Researcher: A loop lysine stands out at this site on the ribonuclease P protein component from Dictyoglomus, offering hydrogen bonds beside a patch of hydrophobic side chains. The binder is a nanobody, and both chains are numbered sequentially, without an antibody numbering scheme.

The target sequence is MGLYFFPKEERLKKQEDFLRILREGKPYSLSKNFVVYIRKGAEKRRIGISVNKKVGKAVVRNKIKRLIREVYRLHRPYLKEDIEMLVIVKPGENIKNLDFHKVKEMLIKIWEKAGILKK

The starting nanobody is EVQLVESGGGLVQPGGSLTLSCAASGFISLIPVMAWYRQAPGKKRELVAGIIGDSMPVYMDSVKGRFTISRDNAKNSVYLQMNSLRAEDTAVYYCAANDNYEGSPFLYWGQGTLVTVSS

Co-folded model of the target and the binder:
Amino acid sequence: MGLYFFPKEERLKKQEDFLRILREGKPYSLSKNFVVYIRKGAEKRRIGISVNKKVGKAVVRNKIKRLIREVYRLHRPYLKEDIEMLVIVKPGENIKNLDFHKVKEMLIKIWEKAGILKK
Amino acid sequence: EVQLVESGGGLVQPGGSLTLSCAASGFISLIPVMAWYRQAPGKKRELVAGIIGDSMPVYMDSVKGRFTISRDNAKNSVYLQMNSLRAEDTAVYYCAANDNYEGSPFLYWGQGTLVTVSS
Repeated sequence: MGLYFFPKEERLKKQEDFLRILREGKPYSLSKNFVVYIRKGAEKRRIGISVNKKVGKAVVRNKIKRLIREVYRLHRPYLKEDIEMLVIVKPGENIKNLDFHKVKEMLIKIWEKAGILKK
Repeated sequence: EVQLVESGGGLVQPGGSLTLSCAASGFISLIPVMAWYRQAPGKKRELVAGIIGDSMPVYMDSVKGRFTISRDNAKNSVYLQMNSLRAEDTAVYYCAANDNYEGSPFLYWGQGTLVTVSS
């Protein structure tokens, strides 16, 4: 059991929210395996995670989701409150070798580039 | 060179059905997001349906339950099954796809296929 669930209010839930992030968000990537859509000016902060089935079996996909969630949970205090993000994980080499530090390093660099970290 | 080519448009009576197809070429890797937009005369282009990865379809409210988006990842193709068509569905339908290209709010667009719903 994970120590935290995402706060219910910070999960992308409504179909219109996914539509809005696709229409208005900007994509960011530092690797072939990840694309992060980030939309600024949202009424509240939200995150969604999509892992392509071709990444691997359910165990592998769930591990990657948990890594991304853990990095997000631990860095929420340092993220701006008015952003929505959608993390899309694509298949590729070395996806199985991801760990917490690799995911953290990648996400922080993307968040810095997008300008969504607090001072 | 990236290209998107739509097909399947035509004239149909209210209550009828059409299947739109979009073939994508020139993309280096799996396309993270594919979508259908439409534009009726005198109106702005609107997002009709999108598919994130291969597992998360989203629809605008007015087509929900009537339209189905799907994709064939092996061909980088996306389809829109349109059932129970109404006069207000008359529009040019455009296929759109996002690339991994960072820093650009960049969608690739097809040239469009006309759907006319008329008695």

How do they meet?

Modeller: All structures and outcomes here are computed rather than measured, with each effect drawn from a comparison of predicted interfaces. The lysine is target K90, which hydrogen-bonds to binder S29, N100 and the backbone of L30. Binder P32 rests against target V35, I88 and K90, while binder I52 sits among target F18, L22, L86 and I88. Binder V33 meets target L22 and Y37, and framework L47 reaches target L19.

Researcher: What happens with the binder substitutions S29->D, N100->T and G103->L?

Modeller: Predicted binding is much weaker. Binder S29 in CDR1 and N100 in CDR3 both start with hydrogen bonds to target K90, while G103 has no steady partner. Aspartate might seem suited to a lysine, but the variant has no reliable placement in which to check that pairing.

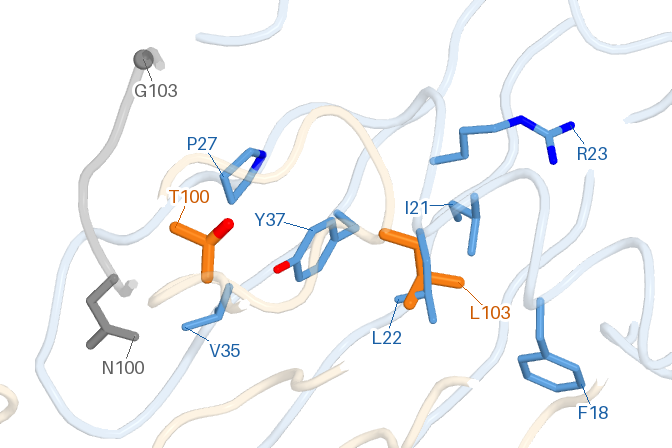
Binder N100->T and G103->L are shown with old side chains in gray, new ones in orange, and target residues including L22, V35 and Y37 in blue. These views use one predicted model apiece and draw its polar contacts as dashes; the text follows the consensus of the predictions, so the two can differ.

Researcher: And I52->L with E102->G and S104->E?

Modeller: This variant underperforms badly in silico, and its position is uncertain. Of the original residues, only I52 in CDR2 steadily touches the target. Leucine is similarly hydrophobic but branches differently, so it may fit that patch poorly, though the CDR3 substitutions could also matter.

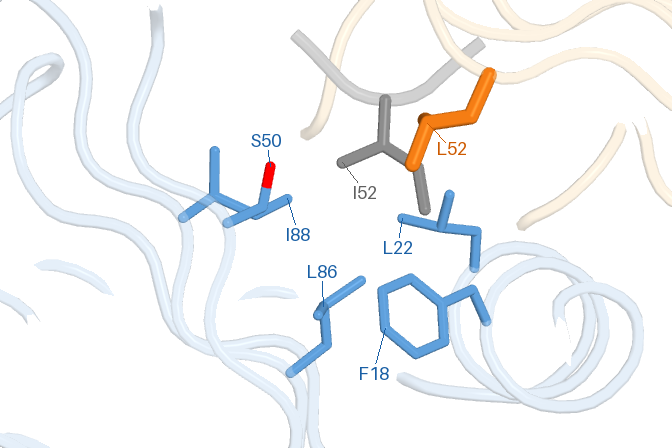
Binder I52->L appears with target F18, L22, L86 and I88.

Researcher: How about L30->I, D54->S and E102->L?

Modeller: Predicted binding is greatly reduced. Binder L30 originally lies against target P91 and bonds to K90 through its backbone. Binder D54 only grazes target N52 and K53, and E102 has no regular contact. Isoleucine's branching near the backbone might disturb CDR1, but there is no dependable structure to confirm it.

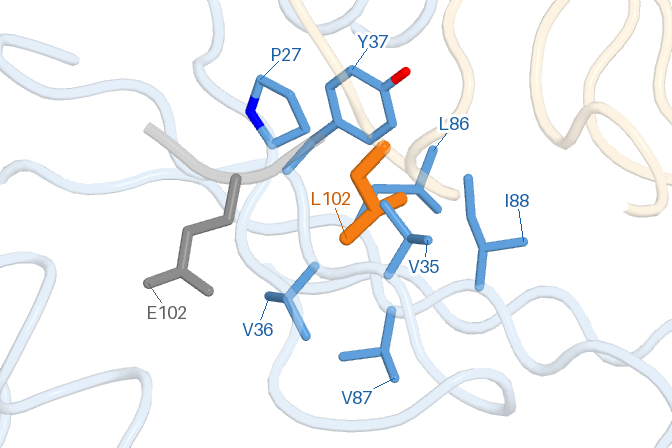
Binder E102->L is drawn with target P27, V35, Y37 and I88.

Researcher: What do S55->D, M56->L, N98->L and N100->W do together?

Modeller: They make predicted binding far weaker, leaving the new contacts unresolved. Binder S55 starts at the edge of target K53, M56 against target F18, and the asparagines hydrogen-bonded to target Y37 and K90. Removing both CDR3 amides may be costly, but no single substitution can be blamed.

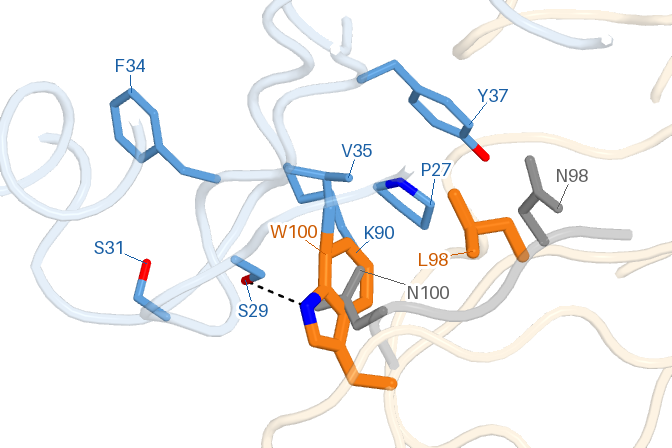
Binder N100->W and N98->L appear with target P27, V35, Y37 and K90.

Researcher: Suppose the variant carries S55->G, N100->D and S104->L?

Modeller: It underperforms the starting design by a wide margin in silico, with no trustworthy docking. Binder S55 and S104 are peripheral, whereas N100 touches target V35 and K90. Aspartate keeps asparagine's shape but loses its side-chain hydrogen-bond donor, so a negative charge may be no substitute for the amide.

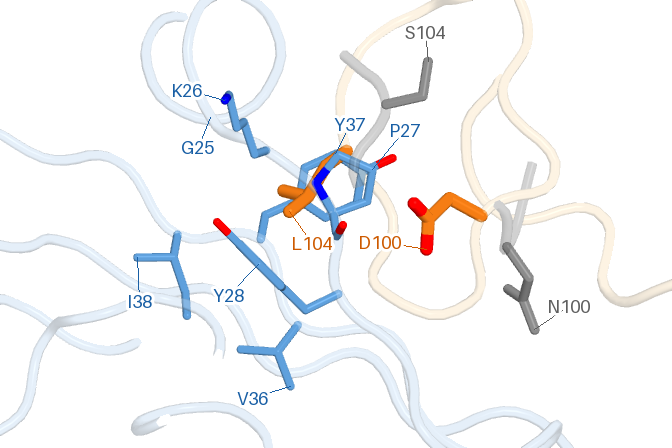
Binder N100->D and S104->L are shown with target K26, P27, Y28 and Y37.

Researcher: What about P32->M and I52->L?

Modeller: Much weaker binding is predicted. Both original residues press against the target's strands and share target I88 as a partner. The variant cannot be placed with confidence, but the result suggests that hydrophobicity alone is insufficient on this surface.

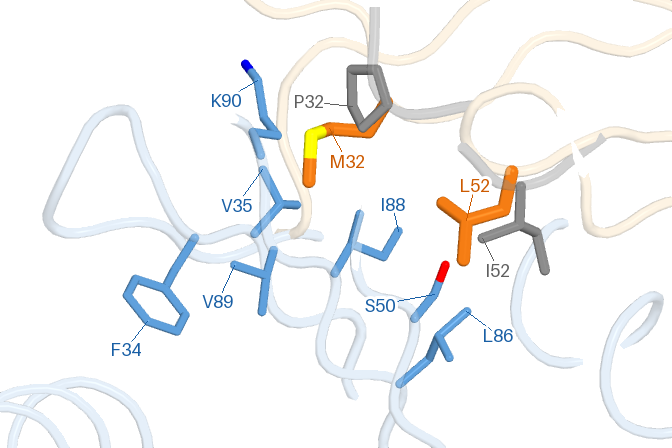
Binder I52->L and P32->M appear with target V35, L86, I88 and K90.

Researcher: And Y101->I with E102->W in CDR3?

Modeller: Predicted binding is reduced, though less severely. Neither original residue holds a steady target contact, and the variant's arrangement is uncertain, so the contacts do not explain the loss.

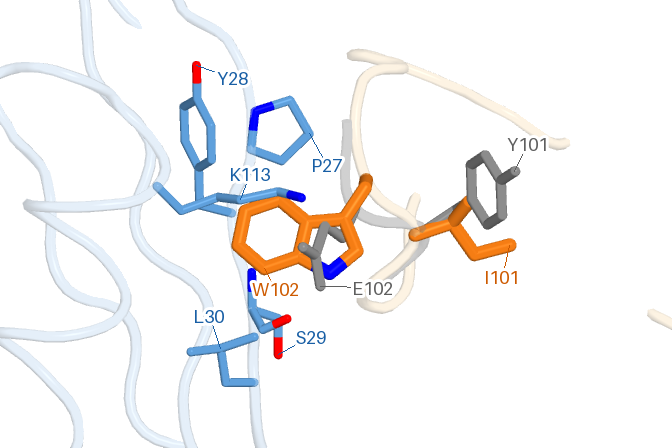
Binder E102->W and Y101->I are drawn with target P27, Y28, S29 and L30.

Researcher: How does the combination of S29->Y, S55->Y and S104->L fare?

Modeller: It underperforms heavily in silico and finds no convincing orientation. Small serines all become bulky residues. Only binder S29 has a clear role beforehand, its hydrogen bond to target K90, so losing that bond or crowding the rim are both possible causes.

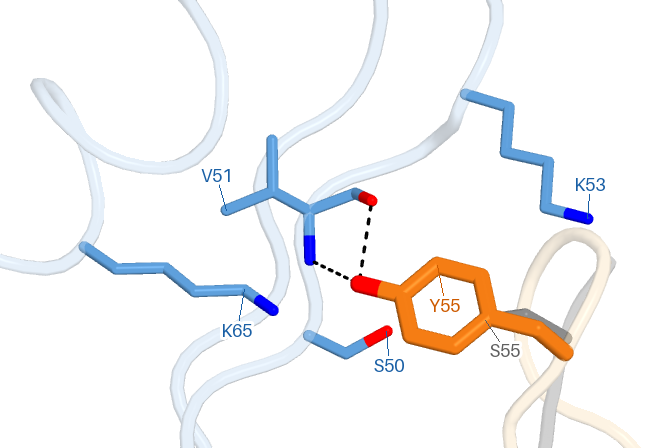
Binder S55->Y appears with target S50, V51, K53 and K65.

Researcher: What follows from S29->P and P32->V, both in CDR1?

Modeller: Predicted binding is far weaker, so the starting design remains the current lead. Proline lacks the hydroxyl that serine can offer target K90, and moving a proline within the loop may reshape it. Whether valine preserves the packing of binder P32 is unresolved here.

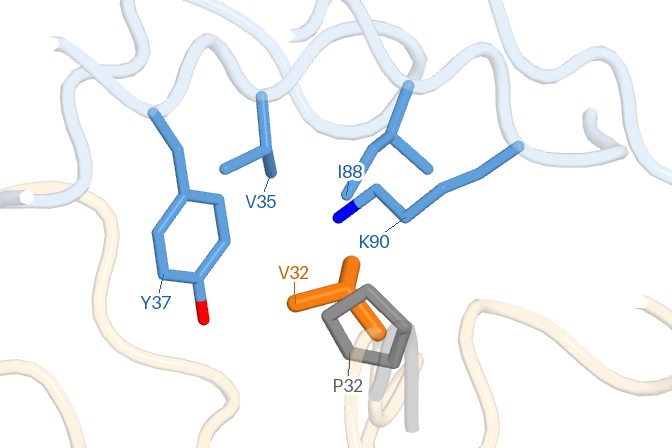
Binder P32->V is shown with target V35, Y37, I88 and K90.

Researcher: And P32->I, Y59->M, N100->S and G103->M?

Modeller: In silico, this variant underperforms by a long way. Binder Y59 bonds to target Q15 through its backbone, which methionine could in principle retain, and G103 has no fixed partner. That puts suspicion on binder P32 and N100, which share target V35 and K90, although the new geometry is too uncertain to tell.

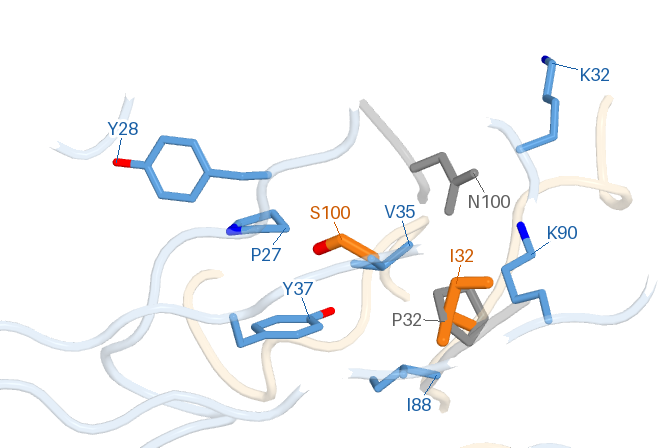
Binder N100->S and P32->I appear with target K32, V35, I88 and K90.

Researcher: What about I28->T, M56->L, N98->L and P105->L?

Modeller: Predicted binding is stronger, and this variant becomes the current lead. Where binder P105 only brushes target P27, leucine spreads across target P27, Y28, S29 and V35. Binder L98 gives up the hydrogen bond to target Y37 but still packs against it and adds P27. Binder L56 keeps target F18, and position 28 stays without steady contact. Elsewhere, binder N100 gains hydrogen bonds to the backbone of target S31 and, through its own backbone, to K90.

Better nonpolar coverage of the strands is a plausible cause. M56->L and N98->L also occur in an earlier losing variant, so their company evidently matters.

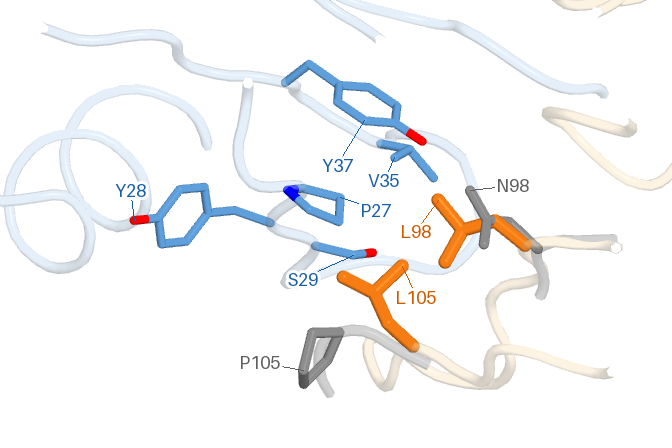
Binder P105->L and N98->L are drawn with target P27, Y28, S29, V35 and Y37.

Researcher: On that lead, what do P32->V and D99->L do?

Modeller: The variant outperforms it in silico, and both substitutions carry forward. Valine keeps proline's contacts with target V35 and K90 and adds I88. Leucine drops the salt bridge from binder D99 to target K90 and finds no steady partner. Binder S29 and the N100 backbone also lose their bonds to that lysine. Extra packing may compensate, but the contacts do not fully explain the gain.

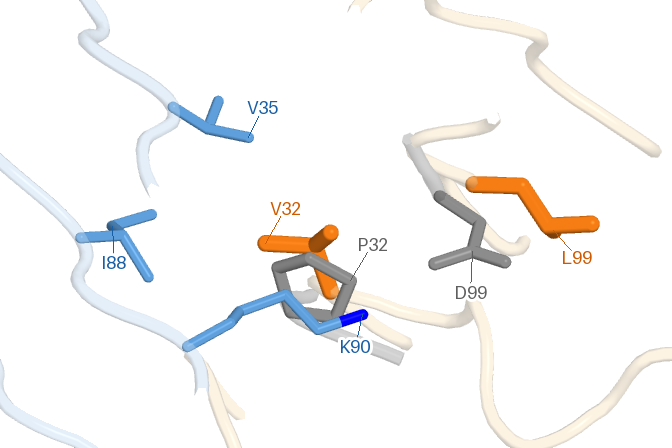
Binder P32->V and D99->L appear with target V35, I88 and K90.

Researcher: How about G50->N, V58->I and L105->I?

Modeller: Predicted binding is sharply reduced, with no credible placement. In the current lead, binder G50 just reaches target L22, V58 lies against the helical target residues Q15, F18 and L19, and L105 covers the strands. Added bulk may crowd CDR2, or isoleucine may fail to reproduce leucine's fit.

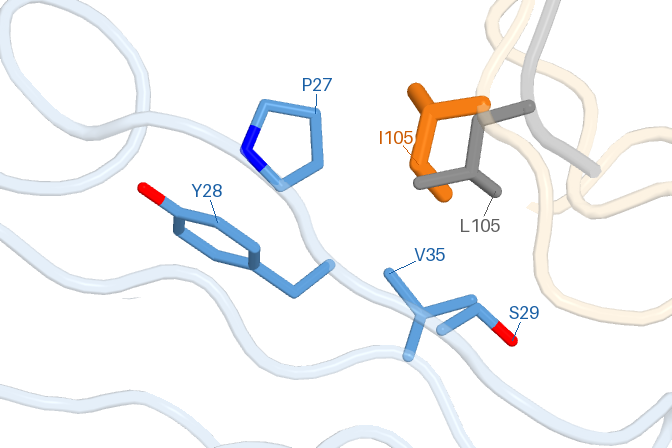
Binder L105->I is shown with target P27, Y28, S29 and V35.

Researcher: And L30->D, S104->R and L107->Q?

Modeller: Predicted binding is improved, making this the current lead. Binder L30 has no steady contact in the preceding lead, whereas D30 hydrogen-bonds to target K90. The bond uses its backbone, so aspartate may help by settling the loop. Binder positions 104 and 107 have no consistent partners before or after, though an indirect contribution remains possible.

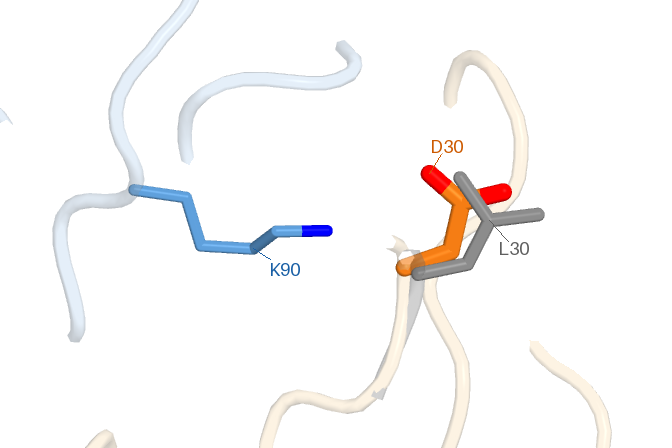
Binder L30->D appears with target K90.

Researcher: What if V32->P and L99->D restore the original residues, alongside Y59->H?

Modeller: That combination outperforms the current lead in silico and replaces it. Locally, little is gained: binder P32 loses target I88, D99 only skims target K90, and H59 trades a backbone bond to target Q15 for a faint touch on L19. However, binder S29 regains its hydrogen bond to target K90, and binder D30 forms a salt bridge with target K54. Proline may position CDR1 to use the aspartate it now carries, though that effect is not isolated.

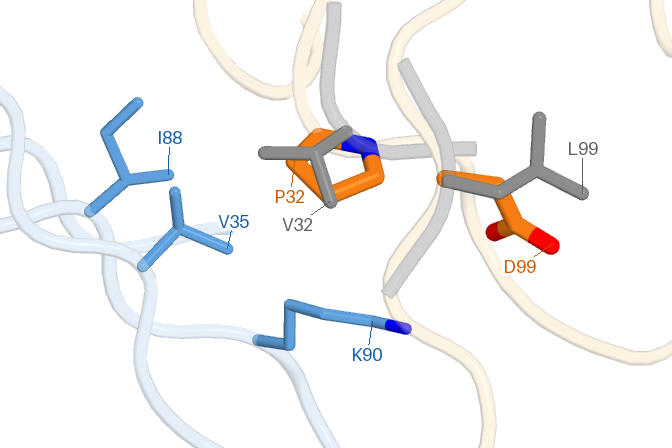
Binder V32->P and L99->D are drawn with target V35, I88 and K90.

Researcher: What comes of P32->N, N100->W, L105->P and F106->K?

Modeller: Predicted binding is much weaker, and the binding mode is unclear. In the current lead, binder N100 hydrogen-bonds to target S29, K90 and the backbones of S31 and F34, a network that bulky tryptophan is unlikely to reproduce. The packing of binder P32 and L105 is also at risk, while F106 has no steady contact to lose.

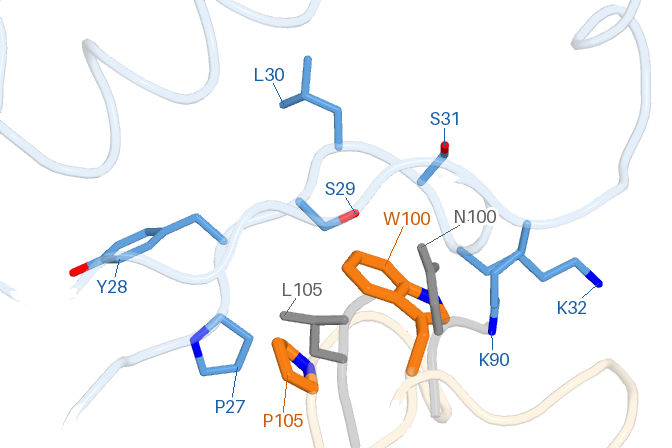
Binder N100->W and L105->P appear with target P27, S29, S31 and K90.

Researcher: And P32->Y, V58->A, H59->Y and N100->W?

Modeller: This variant underperforms severely in silico. Large aromatics replace compact residues beside target V35 and K90, alanine offers less surface to target F18 and L19, and binder H59 has little contact to give up. Crowding near the lysine is a reasonable guess, without a reliable complex to support it.

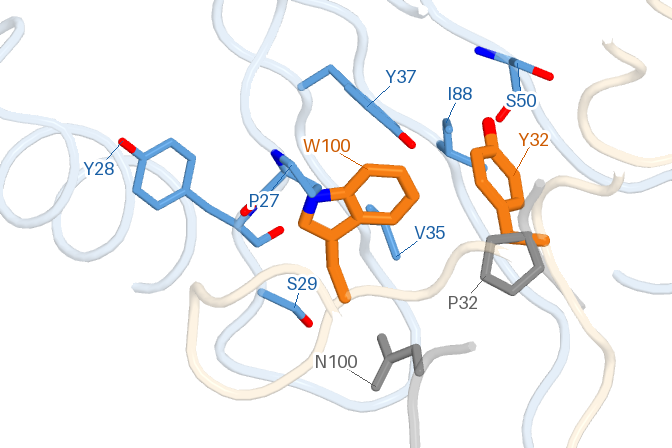
Binder N100->W and P32->Y are shown with target S29, V35, Y37 and I88.

Researcher: What about just V58->A and L105->P?

Modeller: Predicted binding is greatly reduced. Proline retains only target P27, abandoning target Y28, S29 and V35. Alanine still meets target F18 and L19 and adds Q15, but binder L47 loses target L22 and R23, and binder D30 loses its bond to target K90. Reduced packing probably outweighs a new salt bridge from binder D99 to that lysine.

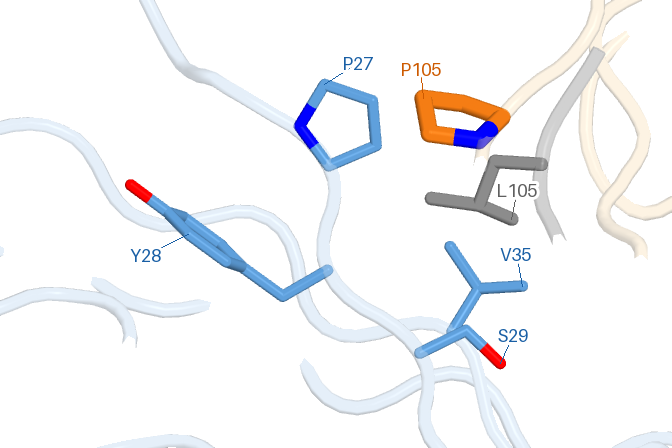
Binder L105->P appears with target P27, Y28, S29 and V35.

Researcher: How do S55->W, V58->L and L105->V compare?

Modeller: Predicted binding is weaker than the current lead's. Binder L58 adds target Q15 and L22 to valine's contacts, but binder L47 loses target L19 and L22. The shorter V105 misses target V35, binder L98 shifts from target Y37 to V35, and W55 merely grazes target S50 and V51. Gains at one position seem to come at the expense of its neighbours.

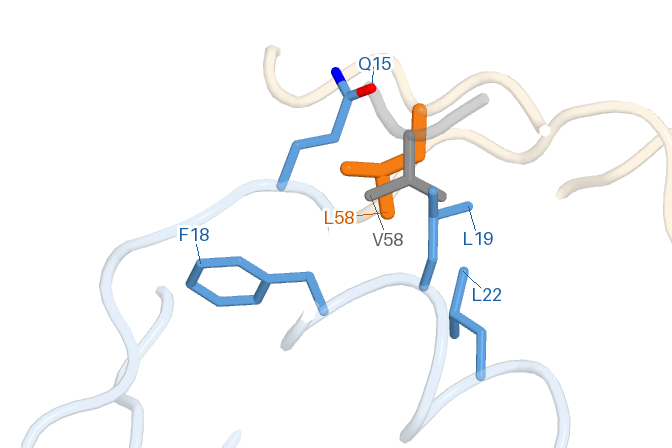
Binder V58->L is drawn with target Q15, F18, L19 and L22.

Researcher: Which design is best overall?

Modeller: It is the lead carrying I28->T, L30->D, M56->L, Y59->H, N98->L, S104->R, P105->L and L107->Q, with far stronger predicted binding than the starting nanobody.

Its sequence is EVQLVESGGGLVQPGGSLTLSCAASGFTSDIPVMAWYRQAPGKKRELVAGIIGDSLPVHMDSVKGRFTISRDNAKNSVYLQMNSLRAEDTAVYYCAALDNYEGRLFQYWGQGTLVTVSS

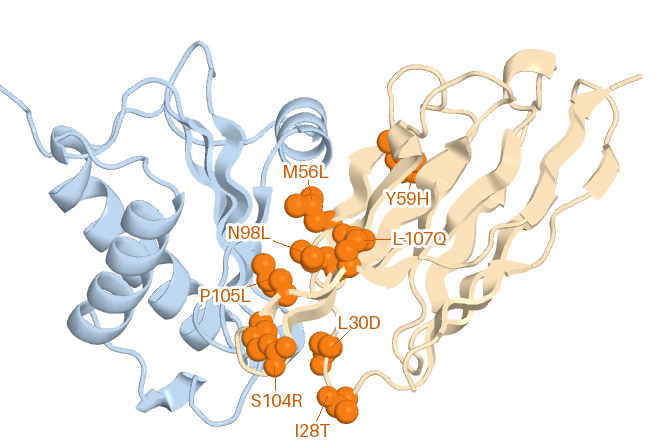
The whole final complex shows the target in pale blue and the binder in pale orange, with side chains that differ from the start as orange spheres.

Researcher: What does this target want from a binder?

Modeller: The predictions favor closely fitted hydrophobic side chains with polar partners alongside. Binder V33, L47, I52, L56 and V58 cover the target helix around F18, L19 and L22. Leucines at binder 98 and 105 cover the target strands around P27, V35 and Y37. Near target K90, they favor a small hydroxyl at binder 29, an aspartate at 30 that also pairs with target K54, and an asparagine at 100 that bonds to the target backbone. Binder 32 suits a compact residue, proline or valine depending on the surrounding sequence.

They argue against replacing binder N100, putting large residues at 32, or reshaping I52, V58 and L105, even conservatively. Every variant changes several positions, so these preferences are inferred from recurring patterns and are not established for any residue alone.